Editing an antibody Fv against a saposin B-type domain of mouse prosaposin

The starting design is an antibody Fv modelled against a saposin B-type domain of mouse prosaposin, where it sits across a largely helical surface and reaches the C-terminal tail.

Target sequence: NGGFCEVCKKLVLYLEHNLEKNSTKEEILAALEKGCSFLPDPYQKQCDDFVAEYEPLLLEILVEVMDPGFVCSKIGVCPSAY

Starting design: VH: EVQLVQSGAEVKKPGESLKISCKGSGYTFTDYFIGWVRQMPGKGLEWMGDIDPESSYAYYSEKFKVQVTISADKSISTAYLQWSSLKASDTAMYYCARGSPYNGSVLAYWGQGTLVTVSS VL: DIVMTQTPLSLSVTPGQPASISCRSSQSLLLPVRPNQLHWYLQKPGQSPQLLIYEVSNRAEGVPDRFSGSGSGTDFTLKISRVEAEDVGVYYCMQDYLLRSTFGQGTKVEIK

The two are predicted to dock like this:
């Protein structure tokens, strides 16, 4: 149930392909809340749960970076070992 | 054995360009970020930025993003830090360090440092 | 930018005595599941920095167990239970919360 890594990467990849580089915070938030509906079942519920928990962190980082690996490891849902 | 070997000390004049290097060995170079850290004489450490050598995408501290360019050549396992026009205030020790995969978090291995002296 | 403030900036310790270094961030470093990205580095005289503690409390390989880290959110502490001569140098905390890492200003530890 801590398996948000794949849904995070899918959602961030969606955002990367569908948002312009200069998107406002408001545009990113709207796309973030809408983006889960574009994932296959059964991922949509997991994505909604992920966004509900991580939205403030996602907004803070997505205004500058939309690389799935970077974003998802920085917020801690994907592994990053030293 | 993981090693980061930096290019040698430099003595330069204001306005000159410079590119210093950091060669990684003993690991798969493209699996780990390389970060750059400045230490001015008698001062503390400052994070300048880092780079994902696989993508060549660089991340910068706000302070340094217009002052330096961070790059990498993965075919020779080397990261670079470069200035187009040096200032006397660029006099410092510059370290490279290997960060965590994907995000560069933990700087576990450090180069020996490159001393850059810029004097008129 | 997140400002990291270390106290004290200088510390003179009798060998065998404990030492404690505080590091405070200007904003919370809490993450929902990931450990706080707060690391400690030691720079011994004339040497490159070396990783000492990562993610608040994990000792790097080869670091003696007299070094310990603790804290959460905005307040973090590095403790040396019994200071030895080889522990002299400058200690830095560093945050790597999200986008831009920053170091504290450093704490110089000397033997008196």
């Amino acid at each position: 149930n801590g398996g948000f890594c794949e849904v995070c990467k899918k959602l961030v990849l969606y955002l990367e392909h569908n948002l312009e580089k200069n998107s406002t915070k408001e545009e990113i938030l709207a796309a973030l809340e809408k983006g889960c509906s574009f994932l296959p079942d059964p991922y949509q519920k997991q994505c909604d749960d992920f966004v509900a928990e991580y939205e403030p962190l996602l907004l803070e980082i997505l205004v500058e970076v939309m690389d799935p690996g970077f974003v998802c490891s920085k917020i801690g849902v994907c592994p990053s070992a030293y | 054995e993981v090693q980061l070997v930096q290019s040698g000390a430099e003595v330069k004049k204001p306005g000159e360009s410079l590119k210093i290097s950091c060669k990684g060995s003993g690991y798969t170079f493209t699996d780990y970020f390389i970060g750059w850290v400045r230490q001015m004489p008698g001062k503390g450490l400052e994070w300048m930025g880092d780079i994902d050598p696989e993508s060549s995408y660089a991340y910068y501290s706000e302070k340094f993003k217009v002052q330096v360019t961070i790059s990498a050549d993965k075919s020779i396992s080397t990261a670079y830090l470069q200035w187009s026009s040096l200032k006397a205030s660029d006099t410092a020790m510059y370290y490279c360090a290997r960060g965590s995969p994907y995000n560069g978090s933990v700087l576990a291995y450090w180069g020996q440092g490159t001393l850059v002296t810029v004097s008129s | 930018d997140i400002v990291m403030t270390q106290t004290p900036l200088s510390l003179s310790v009798t060998p065998g005595q404990p030492a404690s270094i505080s590091c405070r961030s200007s904003q919370s470093l809490l993450l929902p599941v990931r450990p706080n990205q707060l690391h400690w580095y030691l720079q011994k005289p004339g040497q490159s920095p070396q990783l000492l503690i990562y993610e608040v409390s994990n000792r790097a390989e080869g670091v003696p167990d007299r070094f310990s880290g603790s804290g959460s959110g905005t307040d973090f502490t590095l403790k040396i239970s019994r200071v030895e001569a080889e522990d002299v140098g400058v200690y830095y905390c560093m945050q790597d919360y999200l986008l831009r890492s920053t170091f504290g200003q450093g704490t110089k530890v000397e033997i008196k």

Binder residues carry the prefix VH or VL, and those without one belong to the target. Numbering is sequential along each chain, not an antibody scheme.

VH F33, VH Y59, VH N103 and VL L99 gather around target F70, while VL L31 and VL P32 rest on L57. Salt bridges join VL D96 to K74 and VL R100 to E64, and CDR-H3 meets the tail at S80 and Y82. All structures and binding effects here are computed estimates, untested by experiment. Each round edits the incumbent, the best design so far, and is judged against it.

1. What do VH P101E in CDR-H3 and VL V33P in CDR-L1 do together? Prediction: a slight gain, and both are carried forward. The VL valine only grazes Y54 and G76, whereas proline lays its ring against E53 and Y54. VH position 101 gives up a backbone hydrogen bond to S80 and merely brushes P79. The pose shifts, pairing VH D50 with K74 but bringing VH D52 near the similarly charged D67. Neither edit can be credited alone.

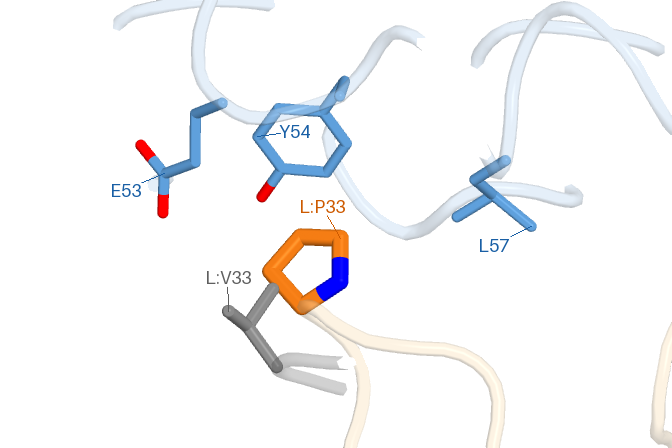
VL V33P near E53, Y54 and L57, with the old binder laid onto the new pose, the old side chain gray, the new one orange and target residues blue. Each close-up shows one of several predicted models, with close polar atoms joined by dashes; the text goes by what most predictions agree on, which may be fewer bonds.

2. How does the design fare with VH D52S in CDR-H2 and VH G104W in CDR-H3? Prediction: binding is weaker, so the incumbent stays. Serine removes the charge beside D67 and hydrogen-bonds to the A81 backbone. Tryptophan spreads over S73, G76 and C78 through S80, where glycine hardly reached P79. Meanwhile, hydrogen bonds from VH S55 to D67 and from VL R34 to the K74 backbone disappear, so the added bulk may come at the expense of existing interactions.

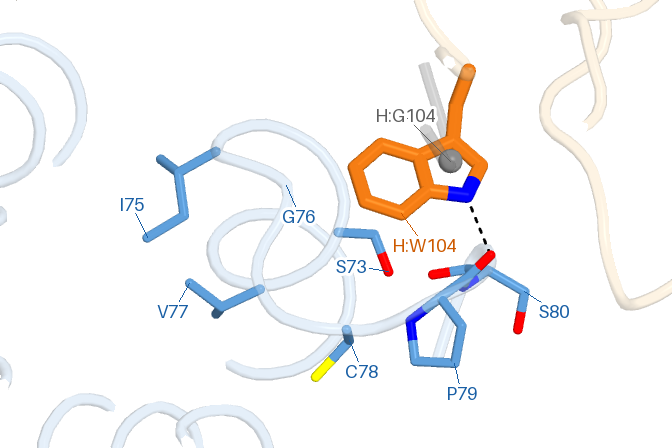
VH G104W with target S73, G76, C78, P79 and S80.

3. What follows from VH S105R in CDR-H3? Prediction: binding is essentially unchanged, and the edit is not kept. Serine skims S73 and K74, while arginine hydrogen-bonds to the K74 backbone. The pose moves, adding tail contacts through VH T30 and VH D31 but breaking hydrogen bonds to D67 and E64, in what looks like an even trade.

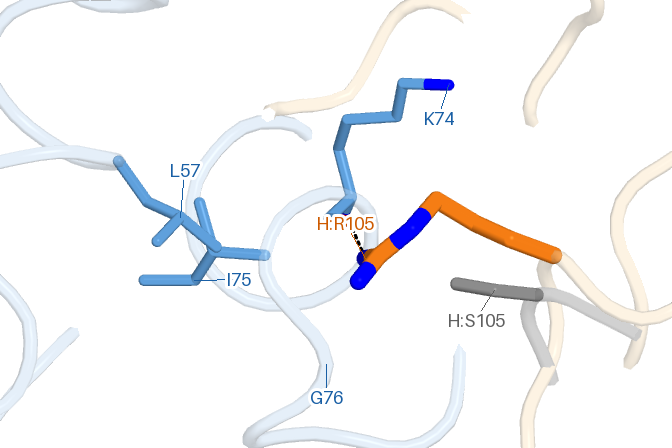
VH S105R near K74, I75 and G76, with the old binder laid onto the new pose.

4. What is the effect of VH D52Y with VL R34L in CDR-L1? Prediction: a large gain, making this the incumbent. Tyrosine replaces the acid beside D67, lies against G69, F70 and S73, and hydrogen-bonds to S73. Exchanging repulsion for buried surface plausibly helps, although the leucine's share cannot be separated. That leucine retains the arginine's contact with L57 but not those with I75 and the K74 backbone. The salt bridge from VL D96 to K74 also goes.

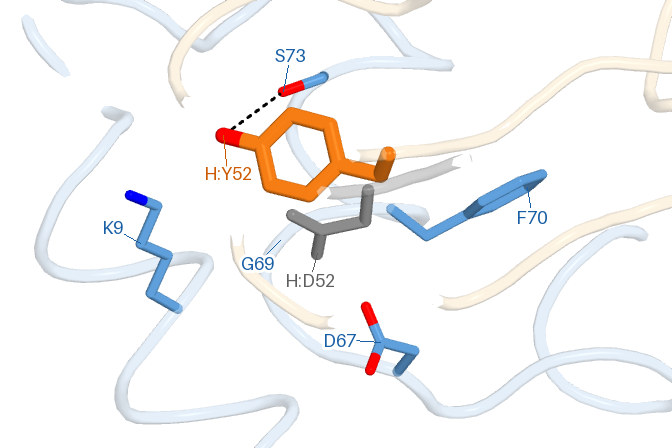
VH D52Y with target D67, G69, F70 and S73.

5. What happens with VH Y52V alone? Prediction: binding is much weaker, and tyrosine stays. Valine still touches F70 but lets go of G69 and S73, and new tail contacts elsewhere do not compensate. This single edit shows that the position matters; a short, branched, nonpolar side chain probably can neither span the patch nor offer a polar contact instead.

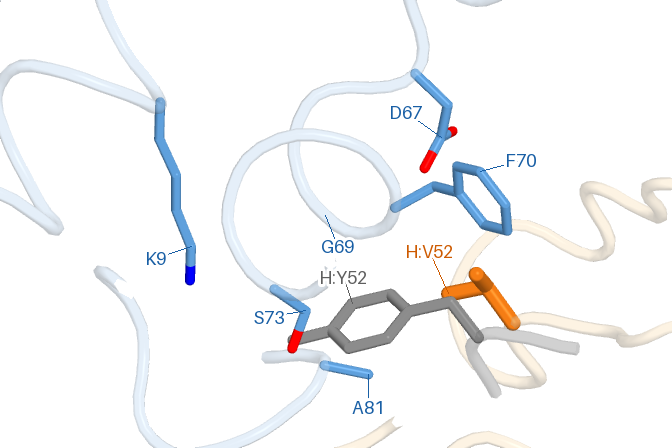
VH Y52V with target G69, F70, S73 and A81.

6. How do VH Y52L and VH Y57F, both in CDR-H2, compare with the incumbent? Prediction: a slight loss, and neither is kept. Leucine covers G69, F70 and S73 without the hydrogen bond, and phenylalanine preserves the tyrosine's contacts with V65, D67 and F70. The retained packing may explain why this pair costs much less than valine does.

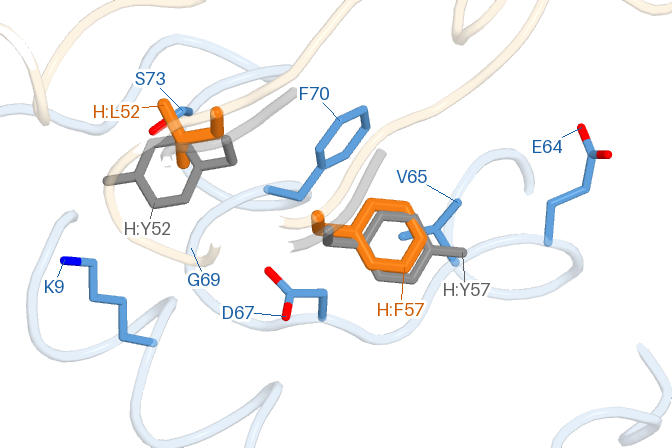
VH Y52L and VH Y57F with target V65, D67, G69, F70 and S73.

7. What does VH Y32M do in CDR-H1? Prediction: no appreciable change, so the incumbent stands. The tyrosine ring leans on P79, which methionine scarcely reaches. This contact with the target's tail therefore seems to contribute little.

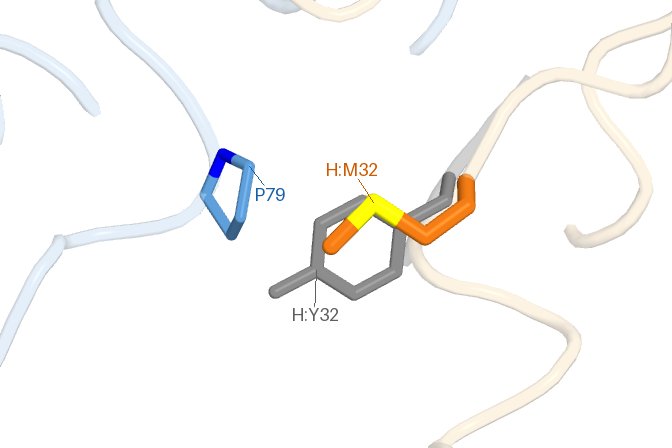
VH Y32M with target P79.

8. What comes of VH S55N in CDR-H2 with VL R100H in CDR-L3? Prediction: the effect is negative, and both are dropped. Asparagine hydrogen-bonds to D67 just as serine does. Histidine, shorter than arginine and mostly uncharged, loses the salt bridge to E64 and finds no stable partner. The missing bridge is the likelier cause, though the edits are not tested separately.

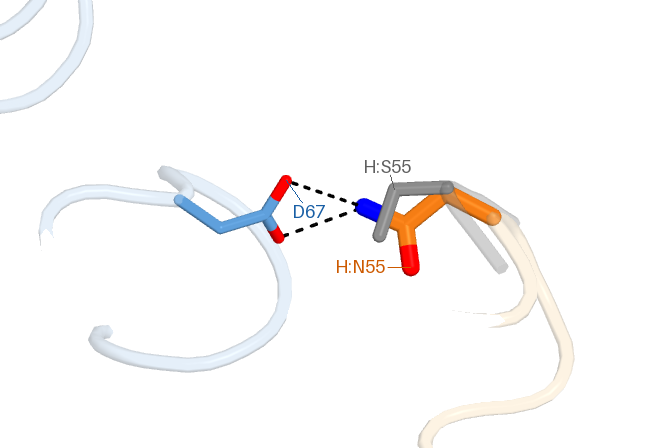
VH S55N with target D67.

9. How does the design respond to VH D31Y in CDR-H1 and VH Y57R? Prediction: a large loss, leaving the incumbent in place. Beforehand, VH D31 touches P79 and VH Y57 covers V65, D67 and F70. The edited binder cannot be placed reliably on the target, so no new contacts explain the result. Putting a charge where a ring covers nonpolar surface is one possible cause.

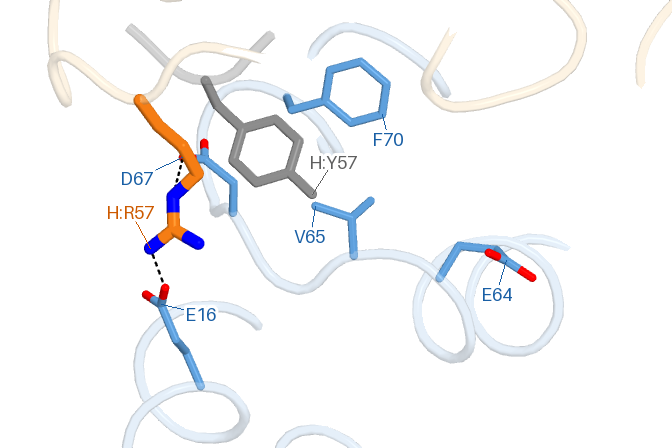
VH Y57R with target E64, V65, D67 and F70.

10. What about VH Y52K? Prediction: binding is weaker, and the edit is discarded. Lysine reproduces the tyrosine's contacts with G69, F70 and S73, hydrogen bond included, though VL L99 slips off F70 and VL L31 off E60. The local contacts do not explain the loss. A flexible, charged chain may simply cost more to hold against this patch than a rigid ring.

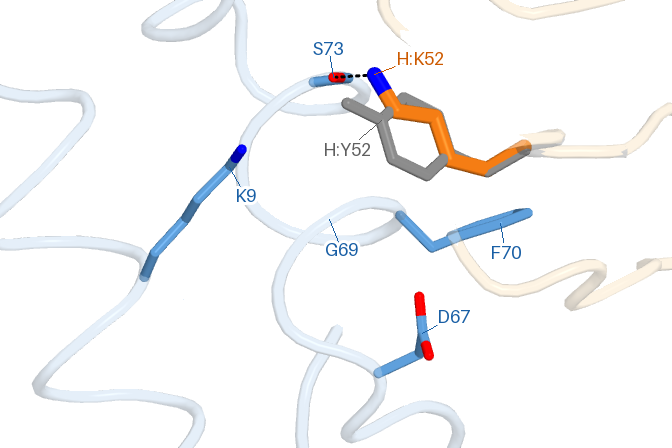
VH Y52K with target D67, G69, F70 and S73.

11. What results from VH G99T in CDR-H3 and VL Y97R in CDR-L3? Prediction: the effect is slightly positive, and both join the incumbent. Arginine forms a salt bridge with E60 where tyrosine had no lasting contact, and VL L99 settles against I61. VH position 99 has no stable target contact before or after. The charge pair is the visible candidate, but threonine could act indirectly through loop shape.

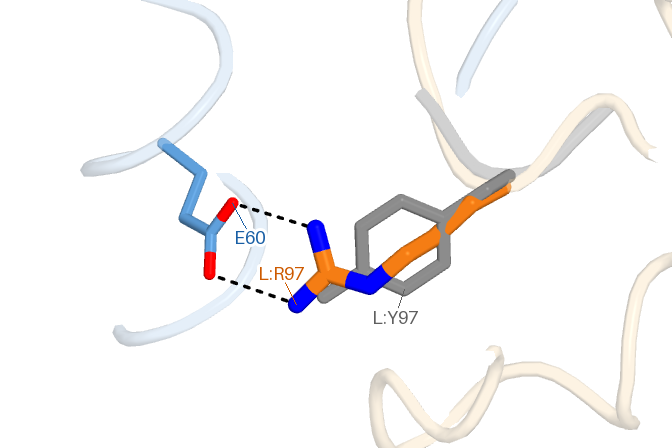
VL Y97R with target E60.

12. Where do VH E54D in CDR-H2 and VH G104A leave the design? Prediction: binding is about the same, and neither is adopted. Neither acid at VH position 54 engages the target consistently. Alanine keeps the backbone hydrogen bond to K74 and adds packing against S73 and K74, but VH Y52 loses its hold on S73, which may cancel the benefit.

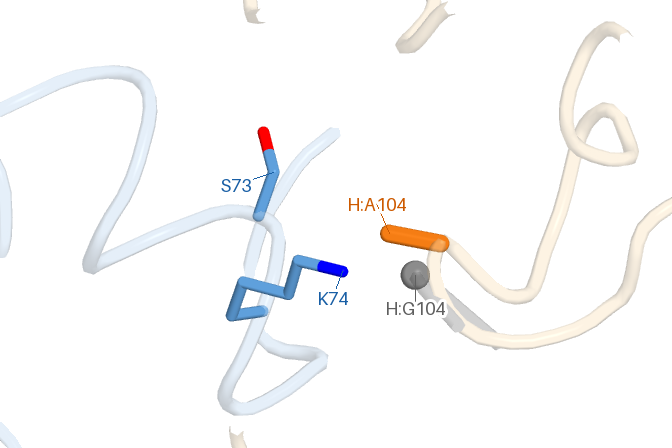
VH G104A with target S73 and K74.

13. What is the effect of VL N36I in CDR-L1? Prediction: neutral, so asparagine remains. Neither side chain makes a lasting contact with the target. Small additions elsewhere, such as VL L34 meeting I75, apparently count for little.

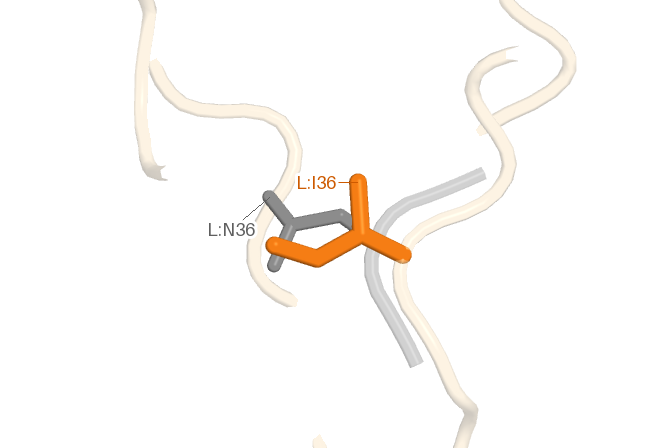
VL N36I, with no target residue near enough to draw.

14. What happens when VH Y52N accompanies VH G104A? Prediction: little changes, and the incumbent holds. Asparagine leaves G69, F70 and S73 and hydrogen-bonds to D67, while VH F33 picks up G69 and A81. Alanine touches S73, without glycine's backbone bond to K74. These new contacts may make up for the ring, suggesting that tyrosine is not the only workable choice here.

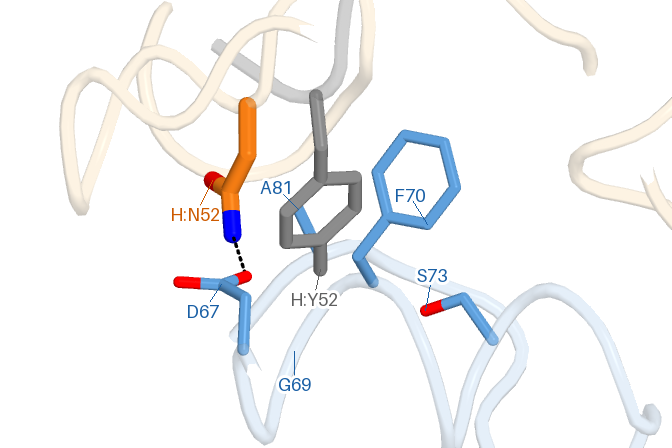
VH Y52N with target D67, G69, F70 and S73.

15. How do VL L31K in CDR-L1 and VL R97Y fare together? Prediction: a loss, and both are set aside. The salt bridge to E60 passes to the lysine, which still rests on L57, while the restored tyrosine only brushes those two residues. VH Y52 loses S73 and VL P33 loses L57. A bridge to E60 seems insufficient by itself, and leucine may suit the nonpolar L57 better.

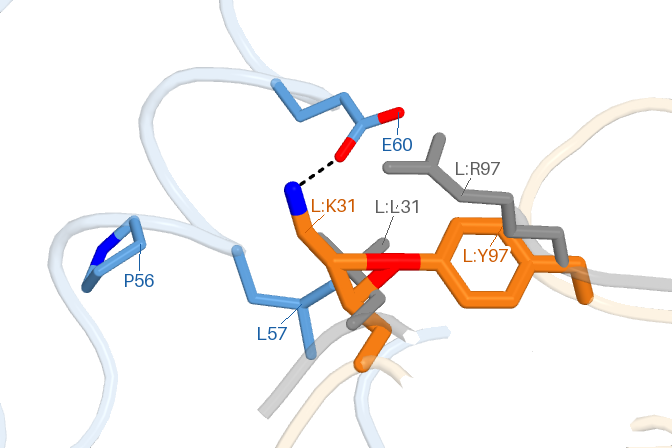
VL L31K and VL R97Y with target P56, L57 and E60.

16. What does VH G104A do by itself? Prediction: binding is effectively level, and glycine stays. Alanine preserves the backbone hydrogen bond and nestles against K74, while VH Y52 again parts from S73. With the edit isolated, the trade seen in round 12 can be traced to the added methyl group.

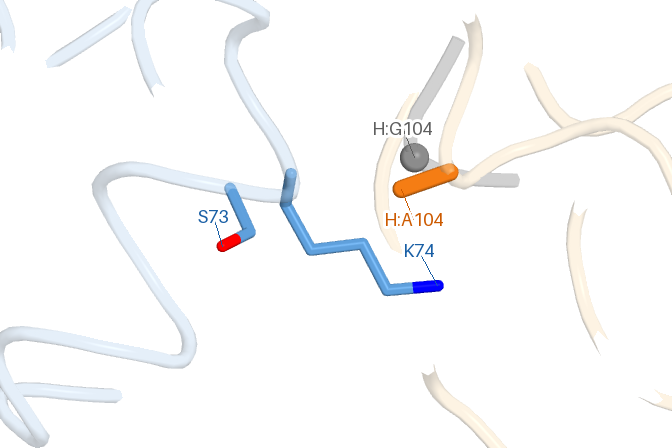
VH G104A beside target S73 and K74.

17. What follows from VH Y57L with VH G104L? Prediction: binding is far weaker, and neither is retained. At VH position 57, leucine keeps D67 and F70 but misses V65. At VH position 104, it touches S73 and forfeits the backbone bond to K74. The VH S55 hydrogen bond to D67 also breaks, and VH E54 approaches that acid. The lost ring, crowding near S73, or both could be responsible.

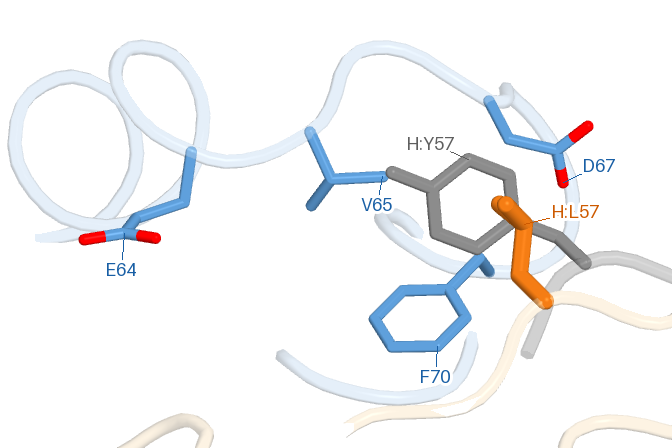
VH Y57L with target E64, V65, D67 and F70.

18. How does VL D96S in CDR-L3 affect the design? Prediction: binding is slightly stronger, and the edit is carried forward. Neither aspartate nor serine holds a target residue in this pose, and the salt bridge from VL R97 to E60 disappears, so the contacts do not account for the gain. Removing an acid that lost its K74 partner in round 4 may lower the cost of shedding water.

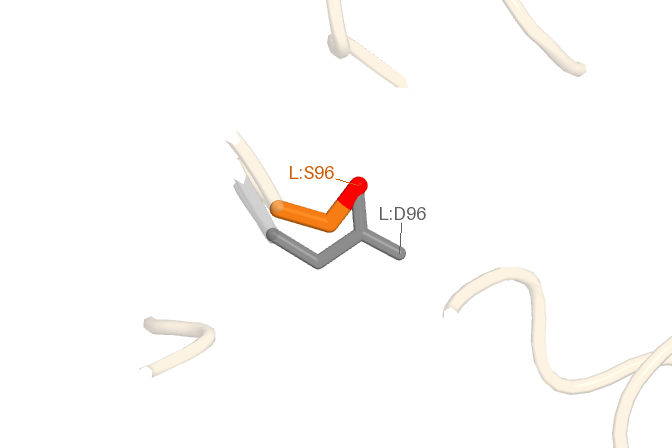
VL D96S, with no target residue near enough to draw.

19. What do VH D50W in CDR-H2 and VH S105E produce? Prediction: a negative effect, so the incumbent is unchanged. Tryptophan lies against F70 and K74 in place of the aspartate's salt bridge to K74. Glutamate makes its own bridge to that lysine, which serine only grazed. The replacement bridge may be worth less, or the large ring may fit poorly; the pair cannot distinguish these explanations.

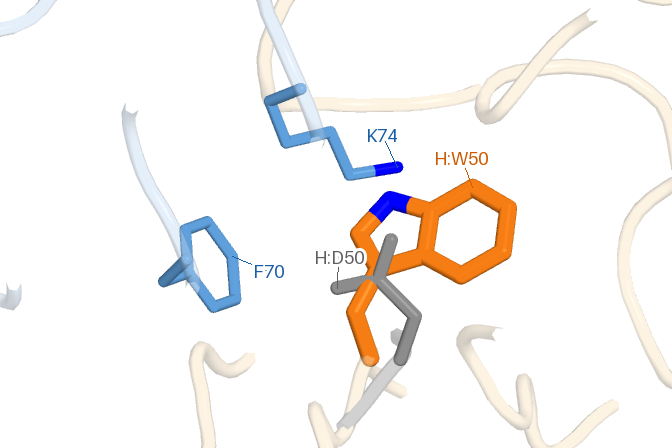
VH D50W with target F70 and K74.

The best design overall is the incumbent from round 18, carrying VH D52Y, VH G99T, VH P101E, VL V33P, VL R34L, VL D96S and VL Y97R. Its predicted binding is much stronger than that of the start, and its interface is modelled with confidence.

Final design: VH: EVQLVQSGAEVKKPGESLKISCKGSGYTFTDYFIGWVRQMPGKGLEWMGDIYPESSYAYYSEKFKVQVTISADKSISTAYLQWSSLKASDTAMYYCARTSEYNGSVLAYWGQGTLVTVSS VL: DIVMTQTPLSLSVTPGQPASISCRSSQSLLLPPLPNQLHWYLQKPGQSPQLLIYEVSNRAEGVPDRFSGSGSGTDFTLKISRVEAEDVGVYYCMQSRLLRSTFGQGTKVEIK

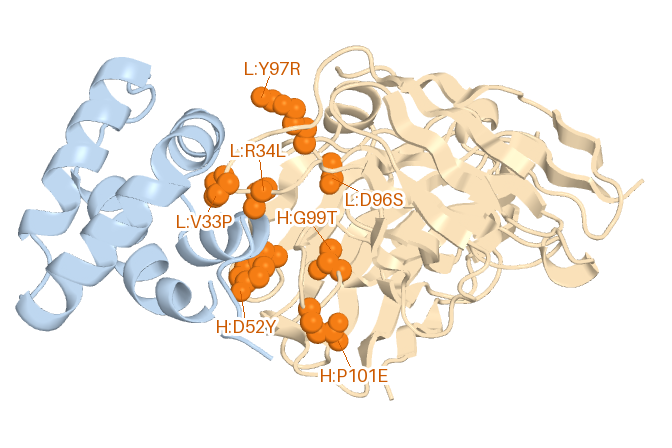
The final complex, with the target pale blue, the binder pale orange and side chains that differ from the start as orange spheres.

The predictions favor a binder that surrounds target F70 and its neighbours with aromatic and nonpolar side chains: VH F33, VH Y52, VH Y57, VH Y59 and VL L99. At VH position 52 they prefer tyrosine to lysine and especially to valine, although asparagine keeps pace alongside VH G104A. At VH position 57 a ring looks safest, since both pairs that remove it bring large predicted losses. A second nonpolar patch, around L57, suits VL L31, VL P33 and VL L34.

Around this packing, the favored designs keep an acid at VH 50 for K74, arginine at VL 100 for E64, and a hydrogen-bonding side chain at VH 55 for D67. The predictions argue against an acid facing D67, an unpaired acid at VL 96, and anything much larger than alanine at VH 104, though the cases for D67 and VH 104 rest on paired edits. Extra contacts with the target's tail bring no consistent predicted gain.